A minibinder on a TPM domain: worked problems in interface design

The binder covers a mostly greasy surface on its target, a TPM domain-containing protein from Gammaproteobacteria: a β-strand, neighbouring helices and the loops between them. Every structure and every outcome below is computed by a prediction model; none is measured in an assay.

Target sequence: GEQQPGALEAKSGAQLAVLLVPTTGDDSIEEYAVRTFEKWKLGQKKVDDGVLLLVAKNDRTLRIEVGYGLEEAITDVQAGRIISEQITPQFRQGYFYGGIQAGVDSLVQLIDAEKNPD
Starting binder, a 68-residue minibinder: MPELEFIDENTIRIELEDEDGKTVYVYMEKEGNIWVKYPEGLSDSLIAKALQIARENGITVVLEPVEQ

Folding the sequences together gives this model.
């Protein structure tokens, strides 16, 4: 099983949530993600620093929805690379929570870099 | 009374109040990072509150609908 690193610390103040569903049904993954992001009010009001990782397991689709406050820290290119390099390979091996953990770790690193630039 | 409590090393409990004033408890189990299974019957507003409380406590939440 997955090794448990020390507790992942949310140092940035950003809100990251993960939703696993069987399918988004008639909605595209993008529409579902936007609706979920809005209904759960992800991120702090006025800062818009929320991130949603949405996975539709039976559809074999996923999306990282990024609030306006983090769009420069988590670009479309970076989100795509996290999916293709960190998340999807684990999913193909059947390690869904491992893939989730890898994606979360990568997203938190980007968020932390934005809030604590070296 | 804390809104989020670590029950043990692998379990947290979030205390919520629904629109009728009733206390609702959400239990989350740890798997690698902190994560939770999606409790059936929670409204979107209660989920939003739970996520906000988790965020305030530095916890990343994974929501997965409970299957039969």
């Amino acid at each position: 099983g997955e090794q448990q690193p020390g507790a992942l610390e949310a140092k940035s103040g950003a809100q990251l949530a993960v939703l696993l569903v069987p399918t988004t049904g008639d909605d595209s993954i993008e529409e579902y993600a936007v609706r979920t992001f809005e209904k759960w009010k992800l991120g702090q009001k006025k800062v818009d620093d929320g991130v949603l990782l949405l996975v539709a397991k039976n559809d074999r689709t996923l999306r990282i929805e990024v609030g306006y406050g983090l769009e420069e820290a988590i670009t479309d290119v970076q989100a795509g690379r996290i999916i293709s390099e960190q998340i999807t390979p684990q999913f193909r091996q059947g390690y869904f929570y491992g893939g989730i953990q890898a994606g979360v770790d990568s997203l938190v690193q980007l968020i932390d870099a934005e809030k604590n630039p070296d | 009374m804390p809104e989020l409590e670590f029950i043990d090393e692998n379990t947290i409990r979030i205390e919520l109040e629904d629109e009728d004033g009733k206390t609702v408890y959400v239990y989350m189990e740890k798997e690698g990072n902190i994560w939770v299974k999606y409790p059936e019957g929670l409204s979107d507003s209660l989920i939003a509150k739970a996520l906000q409380i988790a965020r305030e406590n530095g916890i990343t939440v994974v929501l997965e609908p409970v299957e039969q």

The target's strand runs from Q15 to V21. Beside it lie W40 and K39 on one helix, and Y97, I100, Q101 and V104 on another. In the starting model, the binder's helix 1 (D44, I47, A48, L51, R55) sits mainly against W40 and K39, while its strand 5 (V61 to E64) pairs with the target's strand. Each round changes the running best, which is replaced only when a variant ranks higher.

1. Problem: I47 lies on the binder's helix 1. What does the mutation I47E do? Solution: I47E is predicted to weaken binding greatly, so the start remains the running best. I47 packs on the target's W40; with E47 the model finds no placement it trusts, so no new contacts can be read. A likely reason is that a charged side chain is a poor partner for a large aromatic ring.

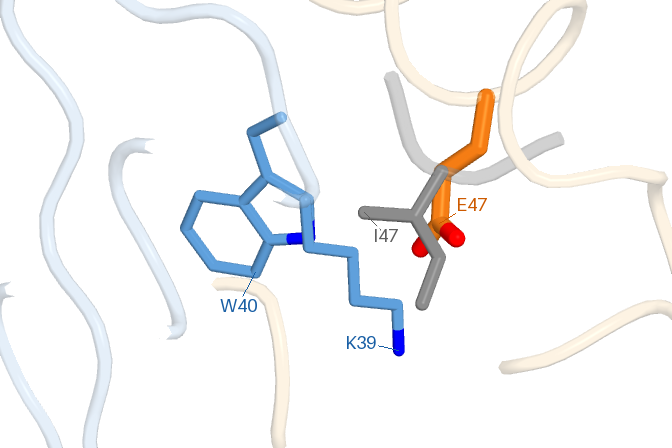
Close-up of I47E with the target's K39 and W40; the old side chain is gray, the new one orange and the target's residues blue. Dashes in these pictures mark polar contacts in a single prediction; the text goes by what most predictions agree on, which may be fewer bonds.

2. Problem: E64 sits on strand 5. How does E64S fare? Solution: Predicted binding is weaker, and the mutation is dropped. E64 packs on the target's L20 and Y97, forms a salt bridge with K57 and hydrogen-bonds to Y97. S64 yields no reliable pose. Serine is short and uncharged, so it probably cannot replace those contacts.

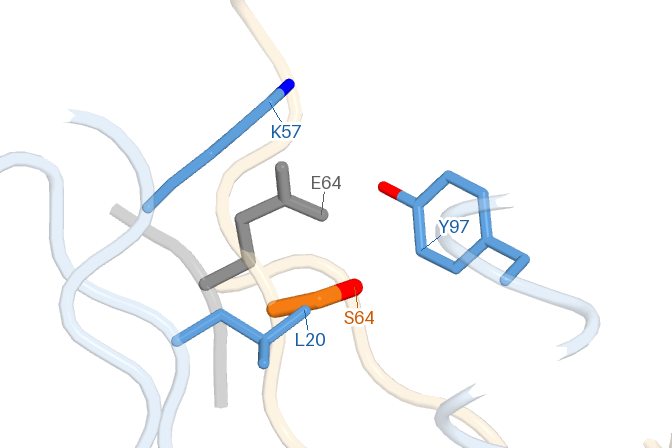
Close-up of E64S with the target's L20, K57 and Y97.

3. Problem: Two residues earlier on the same strand is V62. What follows from V62K? Solution: The variant ranks far lower, and the running best stands. V62 packs on V18 and L20 of the target's strand, whereas K62 gives no dependable pose. Presumably a long, charged lysine is unwelcome between these aliphatic side chains.

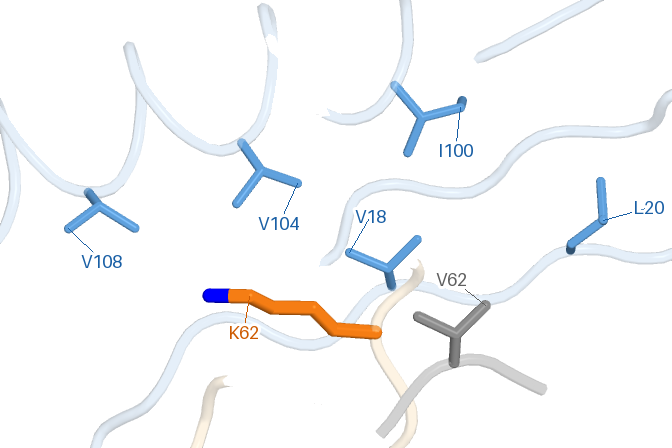
Close-up of V62K with the target's V18, L20, I100, V104 and V108.

4. Problem: Two mutations arrive together, I34L on strand 4 and P39K in the loop after it. What is their joint effect? Solution: The pair is predicted to strengthen binding and becomes the running best. I34 has no steady target contact; L34 packs on the target's I100, Q101 and V104. The binder's new K39 lies near the target's own K39, a like charge that should not help. The new packing may account for the gain, but this round cannot separate the two mutations.

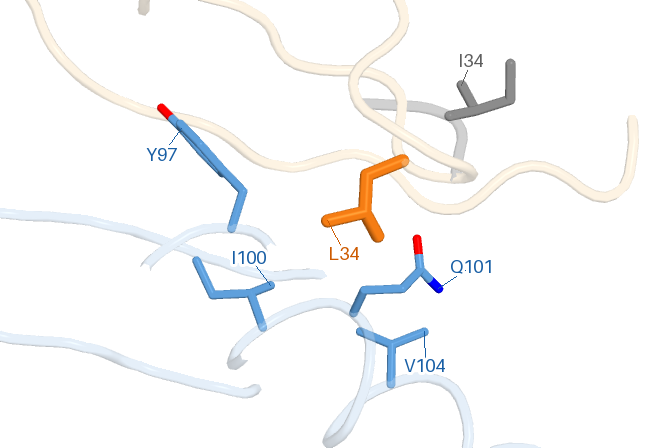
Close-up of I34L with the target's Y97, I100, Q101 and V104.

5. Problem: L51K on helix 1 is combined with P65R on strand 5. Does the pair help or hurt? Solution: It is predicted to impair binding severely and is not kept. L51 packs on the target's W40 and P65 on its V21; neither replacement appears in a trustworthy pose. Two positive charges replacing nonpolar side chains plausibly explain the drop, though the share of each is unknown.

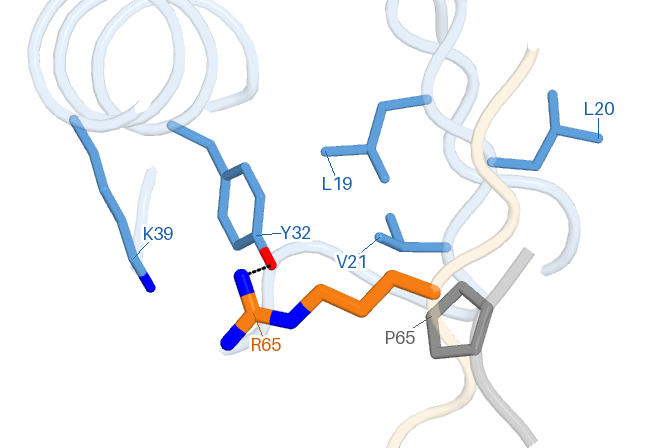
Close-up of P65R with the target's L19, L20, V21, Y32 and K39.

6. Problem: Position 47 returns, now as I47Q, polar but uncharged. Where does it rank? Solution: Far lower than the running best, which is unchanged. The packing of I47 on the target's W40 is again replaced by a pose too uncertain to read. Since glutamine carries no charge, polarity alone seems enough to spoil this spot.

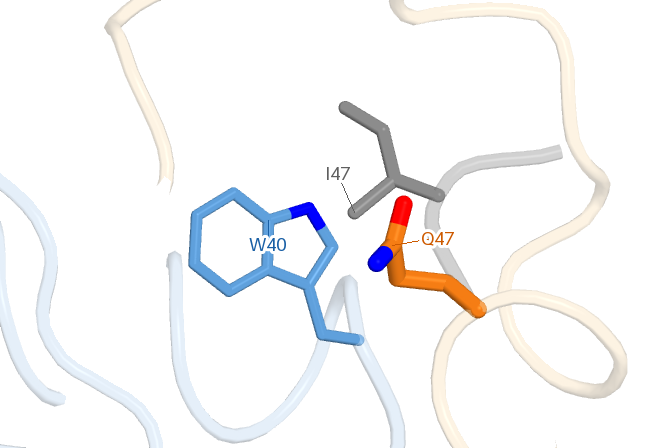
Close-up of I47Q with the target's W40.

7. Problem: L34V on strand 4 comes with E56S on helix 1. What happens? Solution: Predicted binding is much weaker, and both are discarded. L34 packs on the target's I100, Q101 and V104, while V34 keeps only Q101. Position 56 touches nothing steadily before or after. Valine's smaller side chain may be the cause, but the pair was not split.

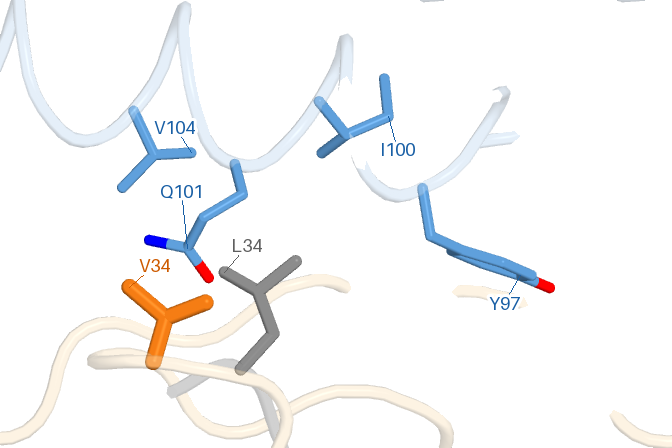
Close-up of L34V with the target's Y97, I100, Q101 and V104.

8. Problem: L34I restores the starting residue at position 34 while the binder's K39 stays. What changes? Solution: The variant ranks lower, so L34 remains. I34 makes only slight contact with the target's Q101 and loses I100 and V104. Isoleucine is as greasy as leucine, so the shape of the side chain probably matters here. This single mutation also suggests that L34 contributed to the gain in round 4.

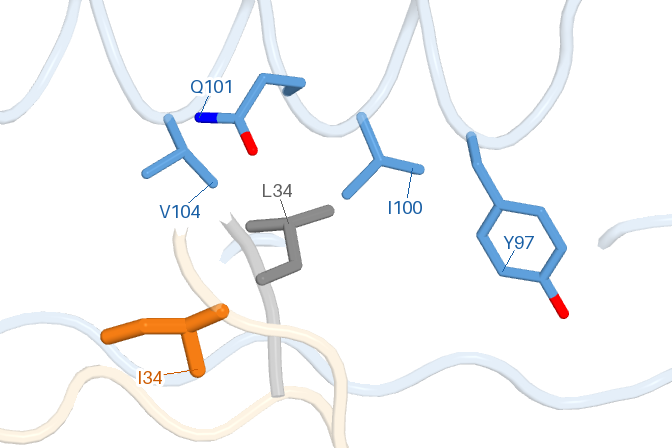
Close-up of L34I with the target's Y97, I100, Q101 and V104.

9. Problem: P65, near the end of strand 5, becomes valine. What is the effect of P65V? Solution: It is predicted to improve binding by a wide margin, and V65 joins the running best. P65 packs on the target's V21; V65 keeps that contact, adds P22 and pairs backbone to backbone with L20. Elsewhere, the binder's K39 now packs on the target's W40, and E67 hydrogen-bonds to N58. Valine probably suits strand pairing better than proline does.

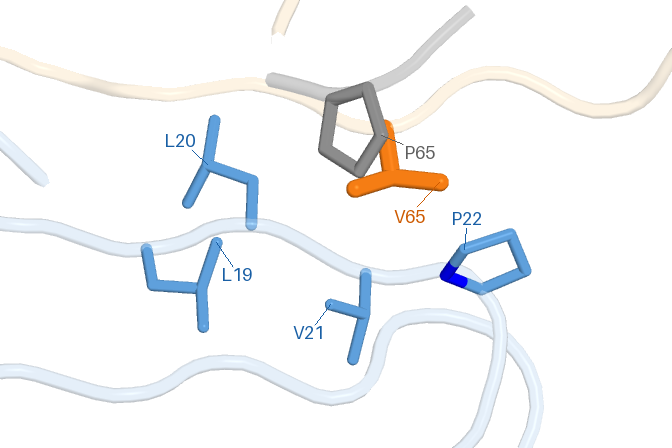
Close-up of P65V with the target's L19, L20, V21 and P22.

10. Problem: D20 lies in a binder loop. Does D20N matter? Solution: Predicted binding is about the same, and the mutation is not carried forward. Neither D20 nor N20 has a steady target contact, which fits the lack of effect.

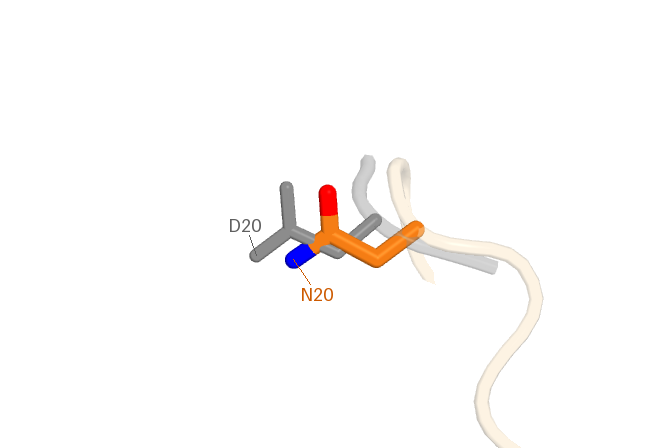
Close-up of D20N, with no target residue near enough to be drawn.

11. Problem: T60 sits in the loop leading into strand 5. What does the longer T60Q do? Solution: It ranks far lower, and T60 stays. Locally little seems lost: Q60 still packs on the target's L16 and V104, and its side chain gains a hydrogen bond to the backbone of L16. Nearby, however, L51 loses its backbone hydrogen bond to Q15, and R55 trades a salt bridge with D49 and packing on A14 for packing on G13. The larger side chain may disturb these neighbours, but the contacts do not fully explain so large a drop.

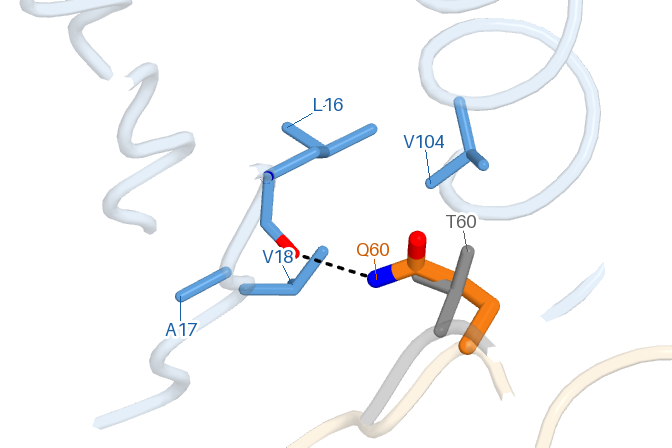
Close-up of T60Q with the target's L16, A17, V18 and V104.

12. Problem: Position 64 is tried again, this time as E64V. How does it compare? Solution: Predicted binding is stronger, and V64 enters the running best. E64 packs on the target's L20, with a salt bridge to K57 and a hydrogen bond to Y97. V64 gives these up, packs on L19 and W40, and pairs through its backbone with V18 and L20. The whole pose shifts: N33 gains L8 and T60 gains A10 and G13, while E31 loses Y97 and L34 loses I100. Valine offers a nonpolar surface that serine lacks, which may be why the two replacements differ.

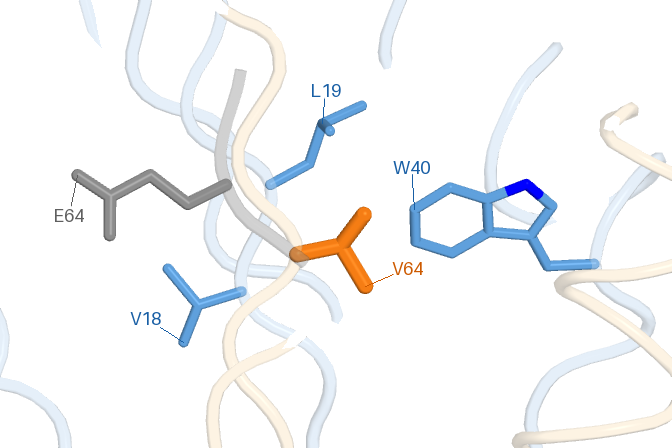
Close-up of E64V with the target's V18, L19 and W40, the old binder laid onto the new pose.

13. Problem: K30 lies on strand 3. Does K30L change the ranking? Solution: Hardly; it ranks level with the running best and is not adopted. K30 only grazes the target's P5, and L30 packs on A7 instead. One small contact at the edge apparently counts for little.

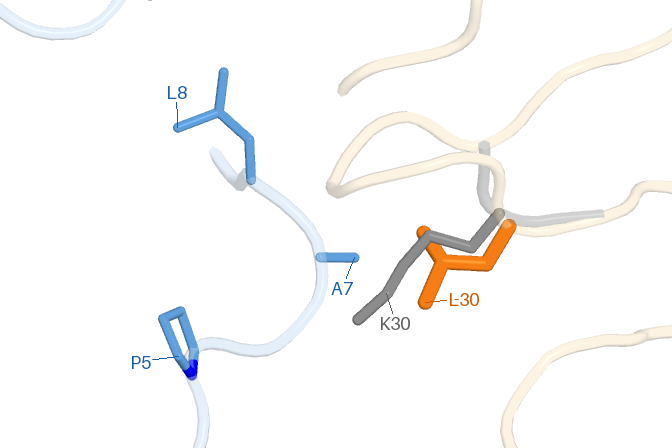
Close-up of K30L with the target's P5, A7 and L8.

14. Problem: L51 on helix 1 is changed alone, as L51Q. What is the result? Solution: Predicted binding is weaker, and L51 is retained. Q51 still packs on the target's W40, but the backbone hydrogen bond to Q15 is gone; V65 gains packing on L20. Polar glutamine is probably a poorer match for W40 than leucine.

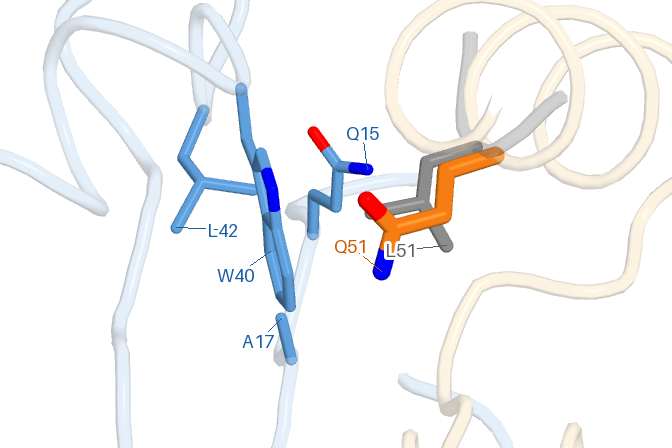
Close-up of L51Q with the target's Q15, A17, W40 and L42.

15. Problem: N33E in a loop is paired with V61L on strand 5. Where does the pair land? Solution: About level with the running best, which does not change. N33 packs on the target's L8, while E33 only grazes Q101. V61 packs on L8, E9 and L16; L61 keeps L16 and adds V108. With contacts both lost and gained, the changes may offset one another.

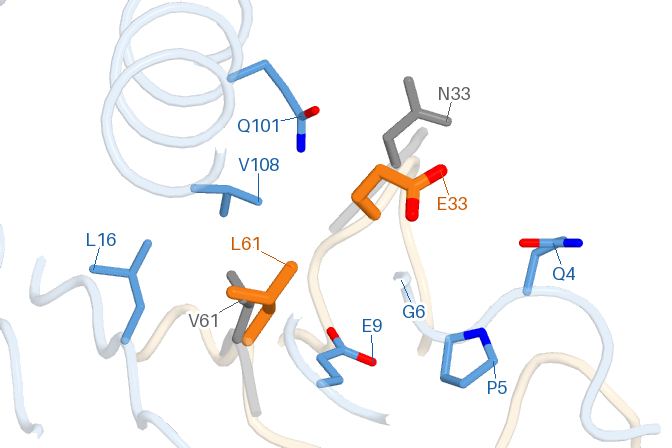
Close-up of V61L and N33E with the target's Q4, P5, G6, E9, L16, Q101 and V108.

16. Problem: L34K on strand 4 is joined by V66D on strand 5. What becomes of the interface? Solution: The pair is predicted to weaken binding greatly and is rejected. L34 packs on the target's Q101 and V104; K34 has no steady contact. V66 pairs through its backbone with L20 and packs on V21 and P22; D66 keeps only packing on L20 and adds a hydrogen bond to Y97. The pose shifts, and L51 leaves W40. Two charges in place of nonpolar side chains are a likely cause, though the blame cannot be divided.

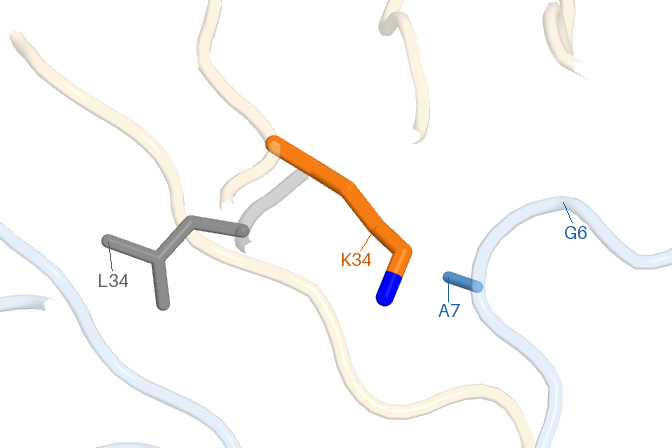
Close-up of L34K with the target's G6 and A7, the old binder laid onto the new pose.

The best design overall is therefore the one from round 12, carrying I34L, P39K, P65V and E64V. It ranks far higher than the start, again by prediction only.

Final binder sequence: MPELEFIDENTIRIELEDEDGKTVYVYMEKEGNLWVKYKEGLSDSLIAKALQIARENGITVVLVVVEQ

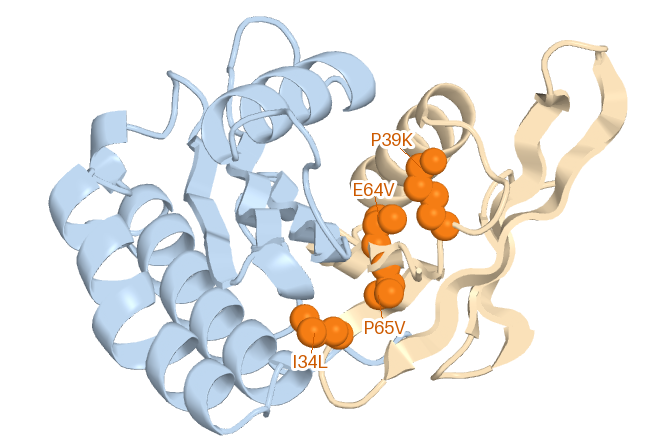
The whole final complex, with the target pale blue, the binder pale orange and the side chains that differ from the start shown as orange spheres.

What this target wants from a binder

The predictions favor a nonpolar helix face against the target's W40. Position 47 should stay isoleucine, since glutamic acid and glutamine both rank far lower; position 51 favors leucine over glutamine, and lysine fails there alongside a second mutation. D44, which contacts K39 and W40 in both the first and final models, is worth keeping but was never tested.

Against the target's strand, the predictions favor valines: V62 over lysine, V64 over glutamic acid or serine, and V65 over proline. V66 also looks useful, though V66D was tried only with L34K. Position 34 favors leucine over isoleucine; valine and lysine also rank lower there, but only in pairs. At position 60, threonine is preferred to the longer glutamine.

The main thing to avoid is putting charged or polar side chains where the binder meets W40 or the greasy strand. An extra hydrogen bond is no guarantee of a gain, as T60Q shows. Positions 20 and 30 tolerate the changes tried, so they offer little leverage.